Biochemist: What surface does this nanobody cover on its target, chorismate mutase? Here are the sequences.

Target: MPNSTVPEELLSLRQQIDTLDDEILNLLARRFQVTAEVGKLKASKKLDSVDEARERQKLEELQEQARSKDLNPEFILHLFQMIFAEVVNNHQSYRQ

Starting binder: QVQLQESGGGLVQAGGSLRLSCAVSGSISRLYAVGWYRQAPGKQREFVASIFLNGTTKYRDSVKGRFTISRDNAKNTVYLQMNSLKPEDTAVYYCNAAIIVDSESGELRDYWGQGTQVTVSS

Predicted structure:
């Protein structure tokens, strides 16, 4: 009987965390699939314009949404900086 | 929107050391990588070293083991420690910053510093 000393309410909370972690991973996987499709679409249609207003507004909106969801905006900024860098890495792997 | 200021160049004897600095400022929230390139007279600009957002580093083969790239996030400054310098390392060294300009397709834009002269005498 491993973990028989762990309170039942703690085990329940751990299961909720595990479920949420799986959902986060699924959302990230879907996001990377969509950004890969954007990259392929831009290349195939020779769309090379950069929408600087959209790019600046994106981070501002994420930080504002973080505040409205009671999340630390600085943490969310760093999280998405890493996500954006991973999109670049995926794109570079296609060009090898 | 991104400014790069190199410093730390100079004249040094073969076998000596120098540390280059690149202060990165401006709109850097989408910084992907910072690196160093060099250009000797009559030659093309060539890659030397880079450090990525995730901390991964890359080096030109001829400088591996002699040069070390590092980053101080608090100062937004990247360093190139150059040891065991040789006359063939003589060049203008340029800092490069790669900025993500399209986060949905993963496109980059390069920014360049003014360069700093490194001269290694025999």
């Amino acid at each position: 009987m491993p973990n028989s000393t762990v309170p039942e309410e703690l085990l329940s909370l751990r299961q909720q965390i595990d479920t949420l972690d799986d959902e986060i991973l699924n959302l990230l996987a879907r996001r990377f699939q969509v950004t890969a499709e954007v990259g392929k679409l831009k290349a195939s249609k020779k769309l090379d314009s950069v929408d600087e207003a959209r790019e600046r507004q994106k981070l501002e909106e994420l930080q504002e949404q973080a505040r409205s969801k009671d999340l630390n905006p600085e943490f969310i900024l760093h999280l998405f900086q890493m996500i954006f860098a991973e999109v670049v890495n995926n794109h570079q792997s296609y060009r090898q | 929107q991104v400014q790069l200021q190199e410093s730390g160049g100079g004249l040094v004897q073969a076998g000596g050391s120098l540390r280059l600095s690149c202060a990165v400022s401006g709109s850097i929230s989408r910084l992907y990588a910072v690196g160093w390139y060099r250009q000797a007279p009559g030659k093309q600009r060539e890659f030397v070293a880079s450090i990525f957002l995730n901390g991964t580093t890359k080096y030109r083969d001829s400088v591996k083991g002699r040069f070390t790239i590092s980053r101080d996030n608090a100062k937004n400054t990247v360093y190139l420690q150059m040891n065991s310098l040789k006359p063939e390392d003589t060049a203008v060294y340029y800092c490069n910053a790669a900025i993500i300009v399209d986060s949905e397709s993963g496109e980059l834009r390069d920014y360049w510093g003014q360069g700093t002269q490194v001269t290694v005498s025999s």

Structural biologist: A mostly helical face, where the target's hydrophobic L59, F84 and V88 lie alongside polar Q81 and N89 and charged K42, R54 and E55. Numbering is sequential along each chain, not an antibody scheme. Every structure, gain, loss and tie here is computed rather than measured.

Biochemist: Does the binder change R30M, in CDR1, weaken or strengthen the association?

Structural biologist: It is predicted to strengthen it. Arginine makes a salt bridge and a hydrogen bond with target E55. Methionine gives these up but still rests against target L59 and F84, suggesting that this patch prefers an uncharged, greasy neighbour. This variant becomes the parent, the best design so far, on which trials build.

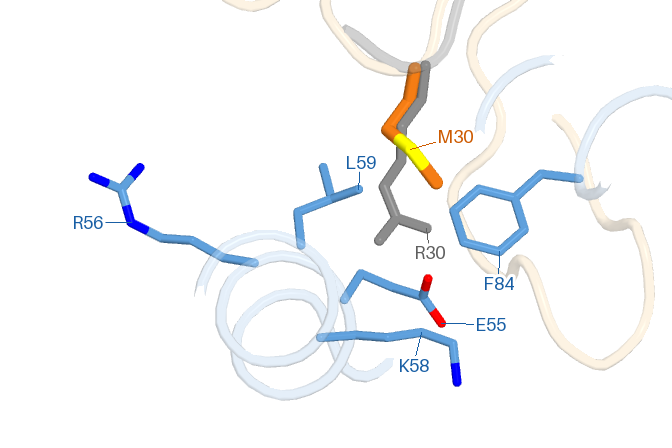
R30M near target E55, L59 and F84, with the old side chain gray, the new one orange and target residues blue. These views use one predicted model apiece and draw its polar contacts as dashes; only those that persist from model to model count as bonds in the text.

Biochemist: Is Y32I with V101L, S105F and R109Y an improvement or a regression over the parent?

Structural biologist: A large predicted regression. In the parent, these positions meet target N89, V50, H91 and E52, respectively. The variant has no reliable placement, so contacts cannot tell us which change hurts.

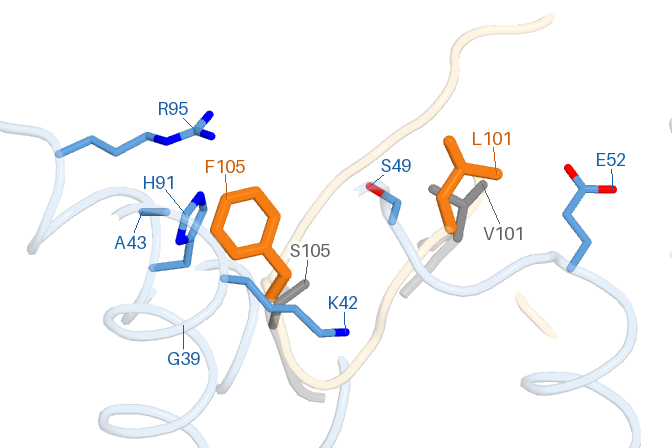
S105F and V101L near target K42, S49, E52 and H91.

Biochemist: How does binding shift, if at all, with Y32D, E104D and S105G?

Structural biologist: Sharply downward, by prediction. The parent's Y32 covers target A85 and V88, E104 pairs with target K58, and S105 has a backbone hydrogen bond to target H91. A charge against that nonpolar patch could be costly, but the variant's structure is too uncertain to say.

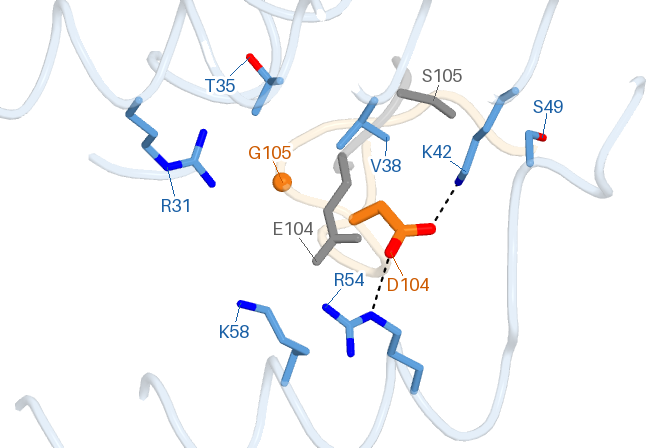
E104D and S105G near target K42, R54 and K58.

Biochemist: Rank S29T with L53N and D102T against the parent: which binds more strongly?

Structural biologist: The parent is expected to. T29 keeps the backbone hydrogen bond to target Q81, but N53 in CDR2 only grazes that residue, where leucine packs against it. T102 in CDR3 trades a salt bridge with target K42 for contact with target V50, and binder E104 loses its bridge too. Either kind of loss may contribute.

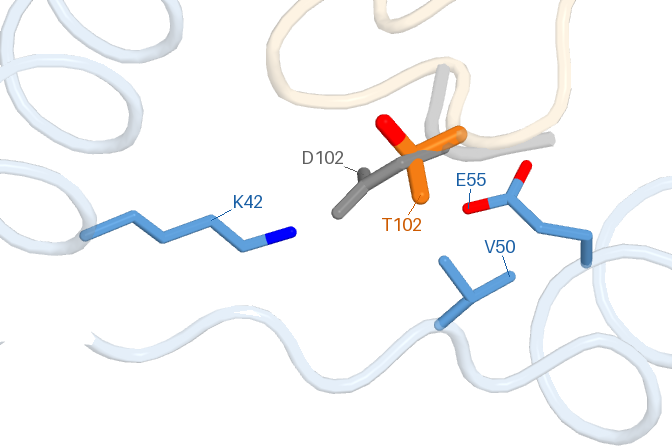
D102T near target K42, V50 and E55.

Biochemist: Would ordering Y32K with S103T and E107R give me a better binder?

Structural biologist: No, a much worse one is predicted. K32 and T103 preserve most of the old contacts. R107 reaches the backbone of target L47 but forfeits the salt bridge to target K42, to which binder E104 switches from target K58. Reversing a charge beside lysine is a plausible cost, though not isolated here.

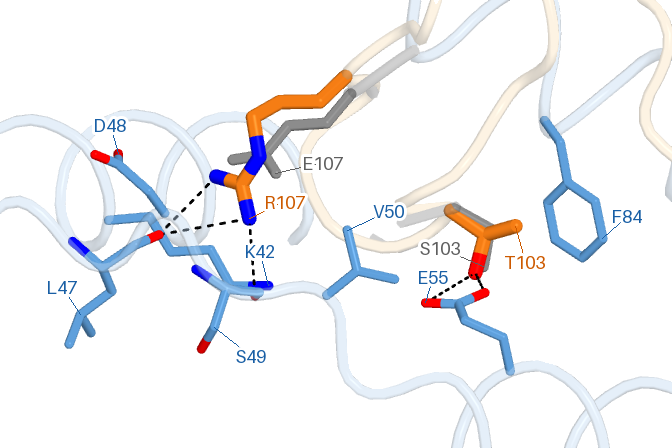
S103T and E107R near target K42, L47, E55 and F84.

Biochemist: Do L53S, E104D and G106I together weaken or strengthen the association?

Structural biologist: They weaken it greatly in the model. I106 gains packing against target V38 and H91, and D104 pairs with target K42 instead of K58. However, position 53 loses its hold on target Q81, and binder S103 leaves target F84. Bulk in place of glycine may rearrange CDR3 unfavorably.

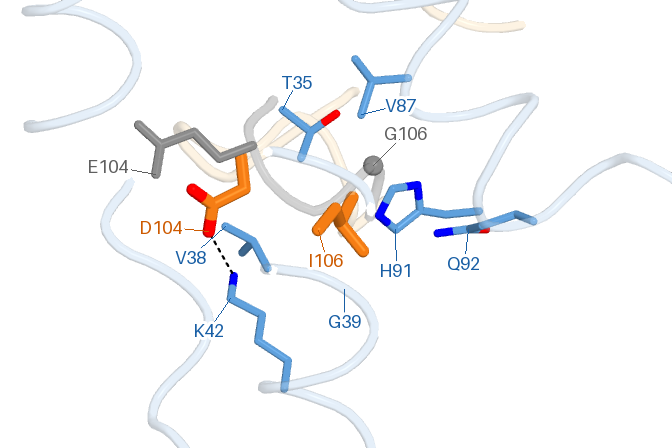
E104D and G106I near target V38, K42, H91 and Q92.

Biochemist: Is E104N with S105Y and E107Q an improvement or a regression?

Structural biologist: A computed regression. N104 reduces the salt bridge with target K58 to a hydrogen bond, and Q107 loses the bridge to target K42. Y105 exchanges the bond to target H91 for packing against V38, G39 and K42, which apparently does not repay those losses.

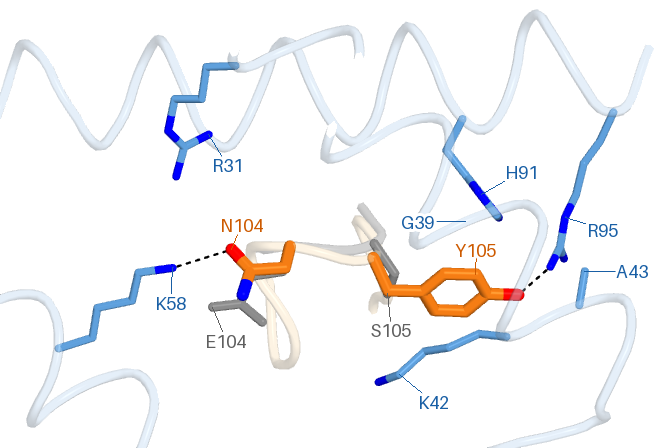
S105Y and E104N near target G39, K42, K58 and H91.

Biochemist: Does binding shift with L108V?

Structural biologist: Predicted binding stays about level, and the parent keeps leucine. Both side chains sit against target V88, so the smaller hydrophobic group seems sufficient.

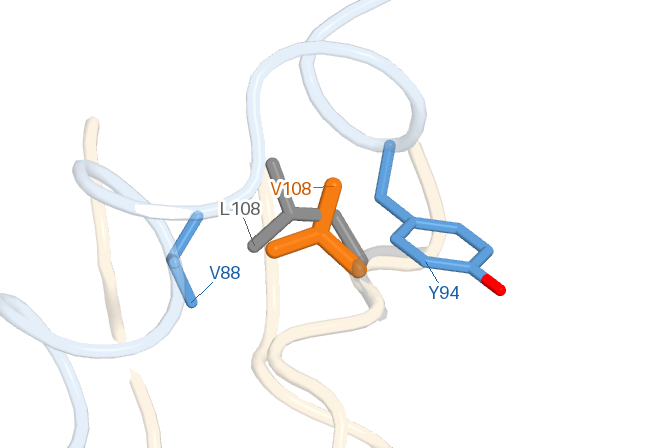
L108V near target V88 and Y94.

Biochemist: Which binds more strongly, the parent or S103W with E104Y and S105Y?

Structural biologist: The parent, by a wide predicted margin. W103 lies against target K58, L59 and F84, and Y105 adds packing too. But serine's hydrogen bonds to target E55 disappear, as does binder E104's salt bridge. Aromatic bulk seems a poor substitute for these polar links.

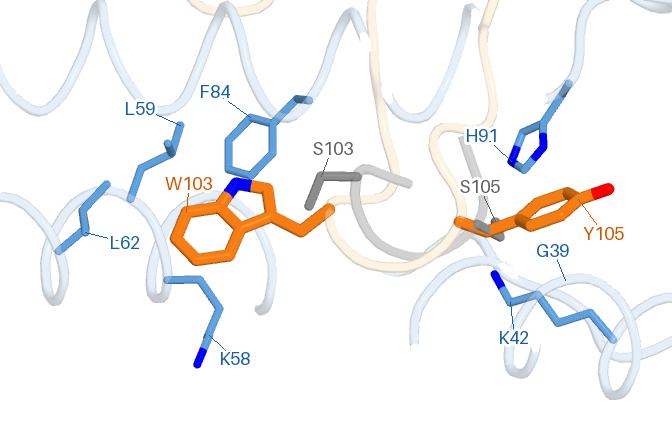
S105Y and S103W near target K42, K58, L59 and F84.

Biochemist: Would ordering S29F with L53I and S105A give me a better binder?

Structural biologist: Yes, by prediction, and all three enter the parent. F29 keeps the backbone bond to target Q81 while its ring settles against target L59, L77 and Q81. I53 still meets that glutamine, and A105 loses the bond to target H91. Covering the leucines is the likeliest benefit, although this trial cannot apportion credit.

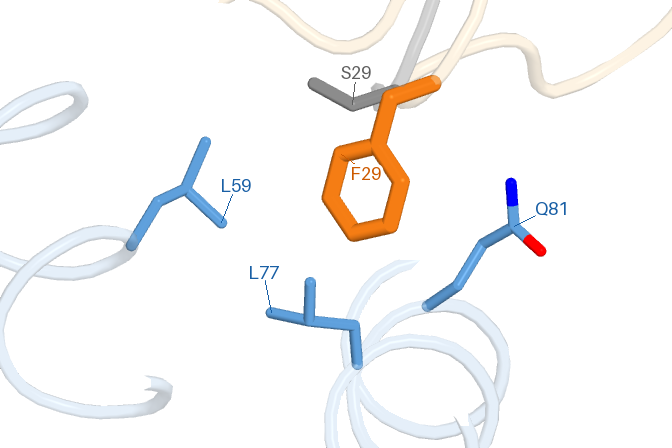
S29F near target L59, L77 and Q81.

Biochemist: Do D102N, G106A, R109K and D110W weaken or strengthen the association?

Structural biologist: They are expected to weaken it. A106 gains contact with target V87, V88 and H91, while K109 and W110 find no lasting partner. N102 removes a negative charge near target E55 but also the salt bridge to target K42, which may matter more.

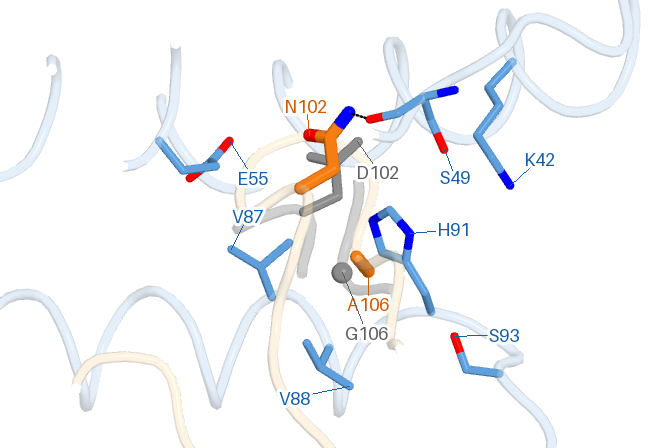
G106A and D102N near target K42, E55, V88 and H91.

Biochemist: Is N96Y with A105F and G106L an improvement or a regression?

Structural biologist: A steep modelled regression. In the parent, N96 has no persistent target contact, and A105 and G106 only brush the surface around target V87. Larger residues might crowd the loop, but there is no dependable structure to show that.

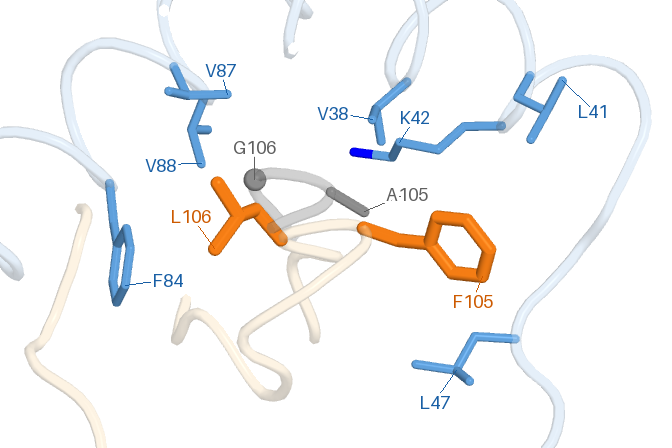
A105F and G106L near target V38, K42, V87 and V88.

Biochemist: How does binding shift, if at all, with E104W?

Structural biologist: The prediction shifts downward. Glutamate bridges both R54 and K58 of the target in this parent, whereas tryptophan merely leans on target V38 and K58. As a lone change, this is good evidence that the site prefers charge pairing to bulk.

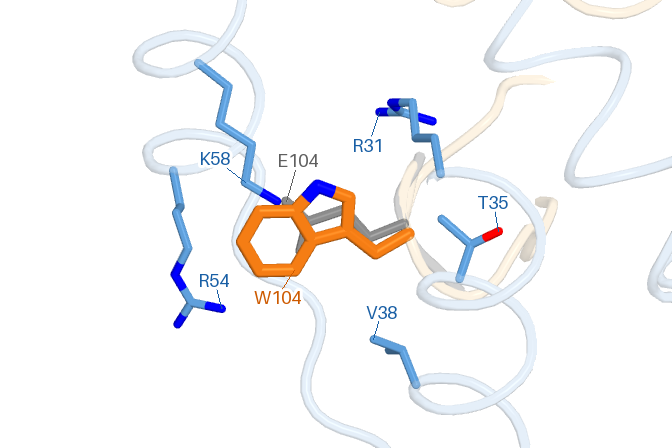
E104W near target V38, R54 and K58.

Biochemist: Rank Y32H against the parent: which binds more strongly?

Structural biologist: The parent, as modelled. Histidine still covers target A85 and V88 but loses tyrosine's hydrogen bond to target N89, probably because it cannot reach as far.

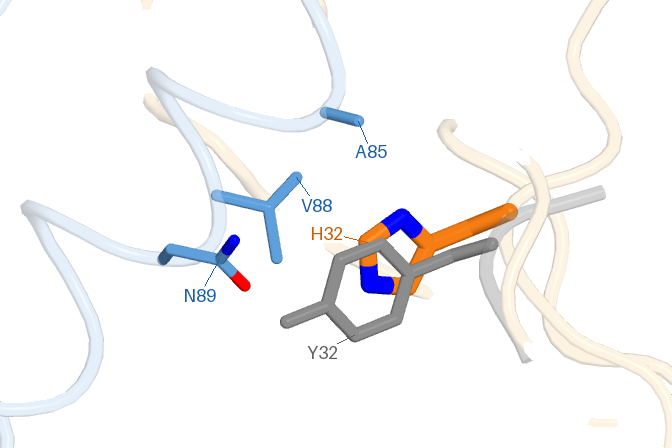
Y32H near target A85, V88 and N89.

Biochemist: Would ordering F29Y with I53V, N96D and D110S give me a better binder?

Structural biologist: Yes, a better one is predicted, and all four are kept. Y29 hydrogen-bonds to target E74 and lies along E74, L77 and H78, leaving phenylalanine's contacts with target L59 and Q81. Binder I28 and L31 now make backbone hydrogen bonds to that glutamine, and V53 adds target M82. D96 and S110, like their predecessors, make no stable contact. The CDR1 rearrangement may explain the gain, but no change is tested alone.

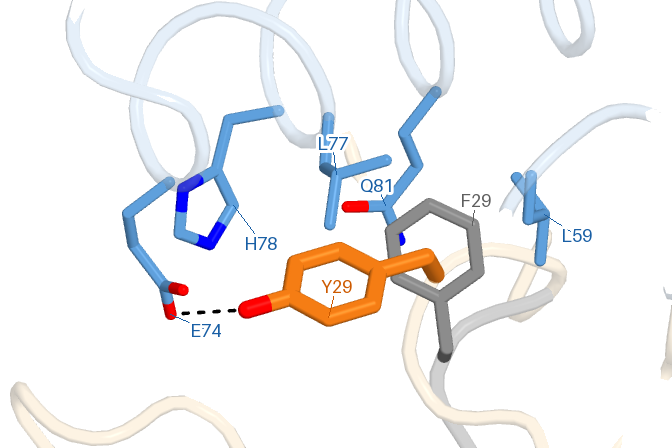
F29Y near target E74, L77, H78 and Q81.

Biochemist: Do Y29F, L31I, A105G and G106D weaken or strengthen the association?

Structural biologist: They weaken predicted binding severely. Phenylalanine lacks the hydroxyl available to target E74, though it serves in an earlier parent. The present parent's L31 and A105 have backbone bonds to target Q81 and H91, and G106 skims target V87 and V88, where a charge may fit poorly. With no trustworthy placement for the variant, the cause stays open.

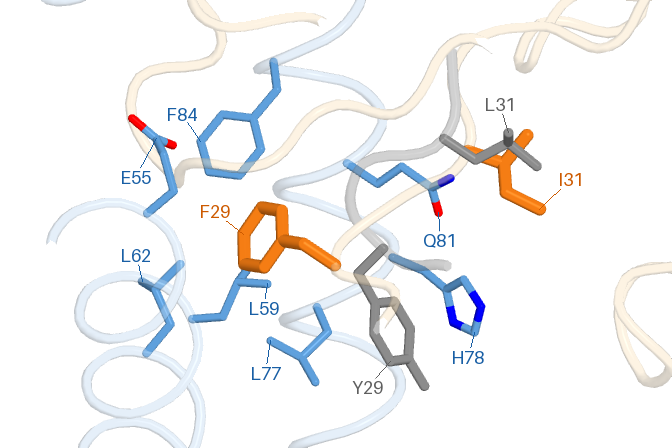
Y29F and L31I, overlaid on the parent's pose, near target L59, L77, H78 and Q81.

Biochemist: Which design is best overall?

Structural biologist: The one carrying S29Y, R30M, L53V, N96D, S105A and D110S. It is predicted to bind far better than the start, with a confidently modelled interface.

Final binder: QVQLQESGGGLVQAGGSLRLSCAVSGSIYMLYAVGWYRQAPGKQREFVASIFVNGTTKYRDSVKGRFTISRDNAKNTVYLQMNSLKPEDTAVYYCDAAIIVDSEAGELRSYWGQGTQVTVSS

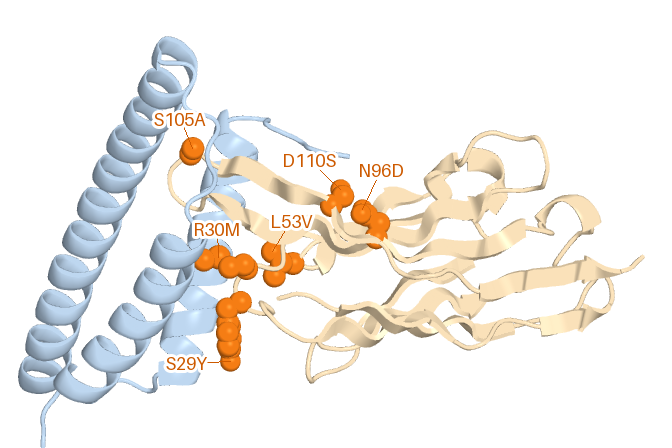
The final complex, with the target pale blue, the binder pale orange and side chains that differ from the start as orange spheres.

Biochemist: So what does this target want from a binder?

Structural biologist: In CDR1, the predictions favor methionine at 30 against target L59 and F84, and tyrosine at 32 reaching target N89. Tyrosine at 29 beside target E74 and L77, and a branched hydrophobic residue at 53 in CDR2, also look useful, though only combinations support them.

In CDR3, they favor glutamate at 104 for target R54 and K58 and, less directly, acids at 102 and 107 for target K42 and serine at 103 for target E55. Binder I100, V101 and L108 supply hydrophobic packing, with valine tolerated at 108. The predictions discourage trading these polar links for bulk. Aromatics at 105 and replacements of G106 also deserve caution, since they appear only in losing combinations, even when they add contacts.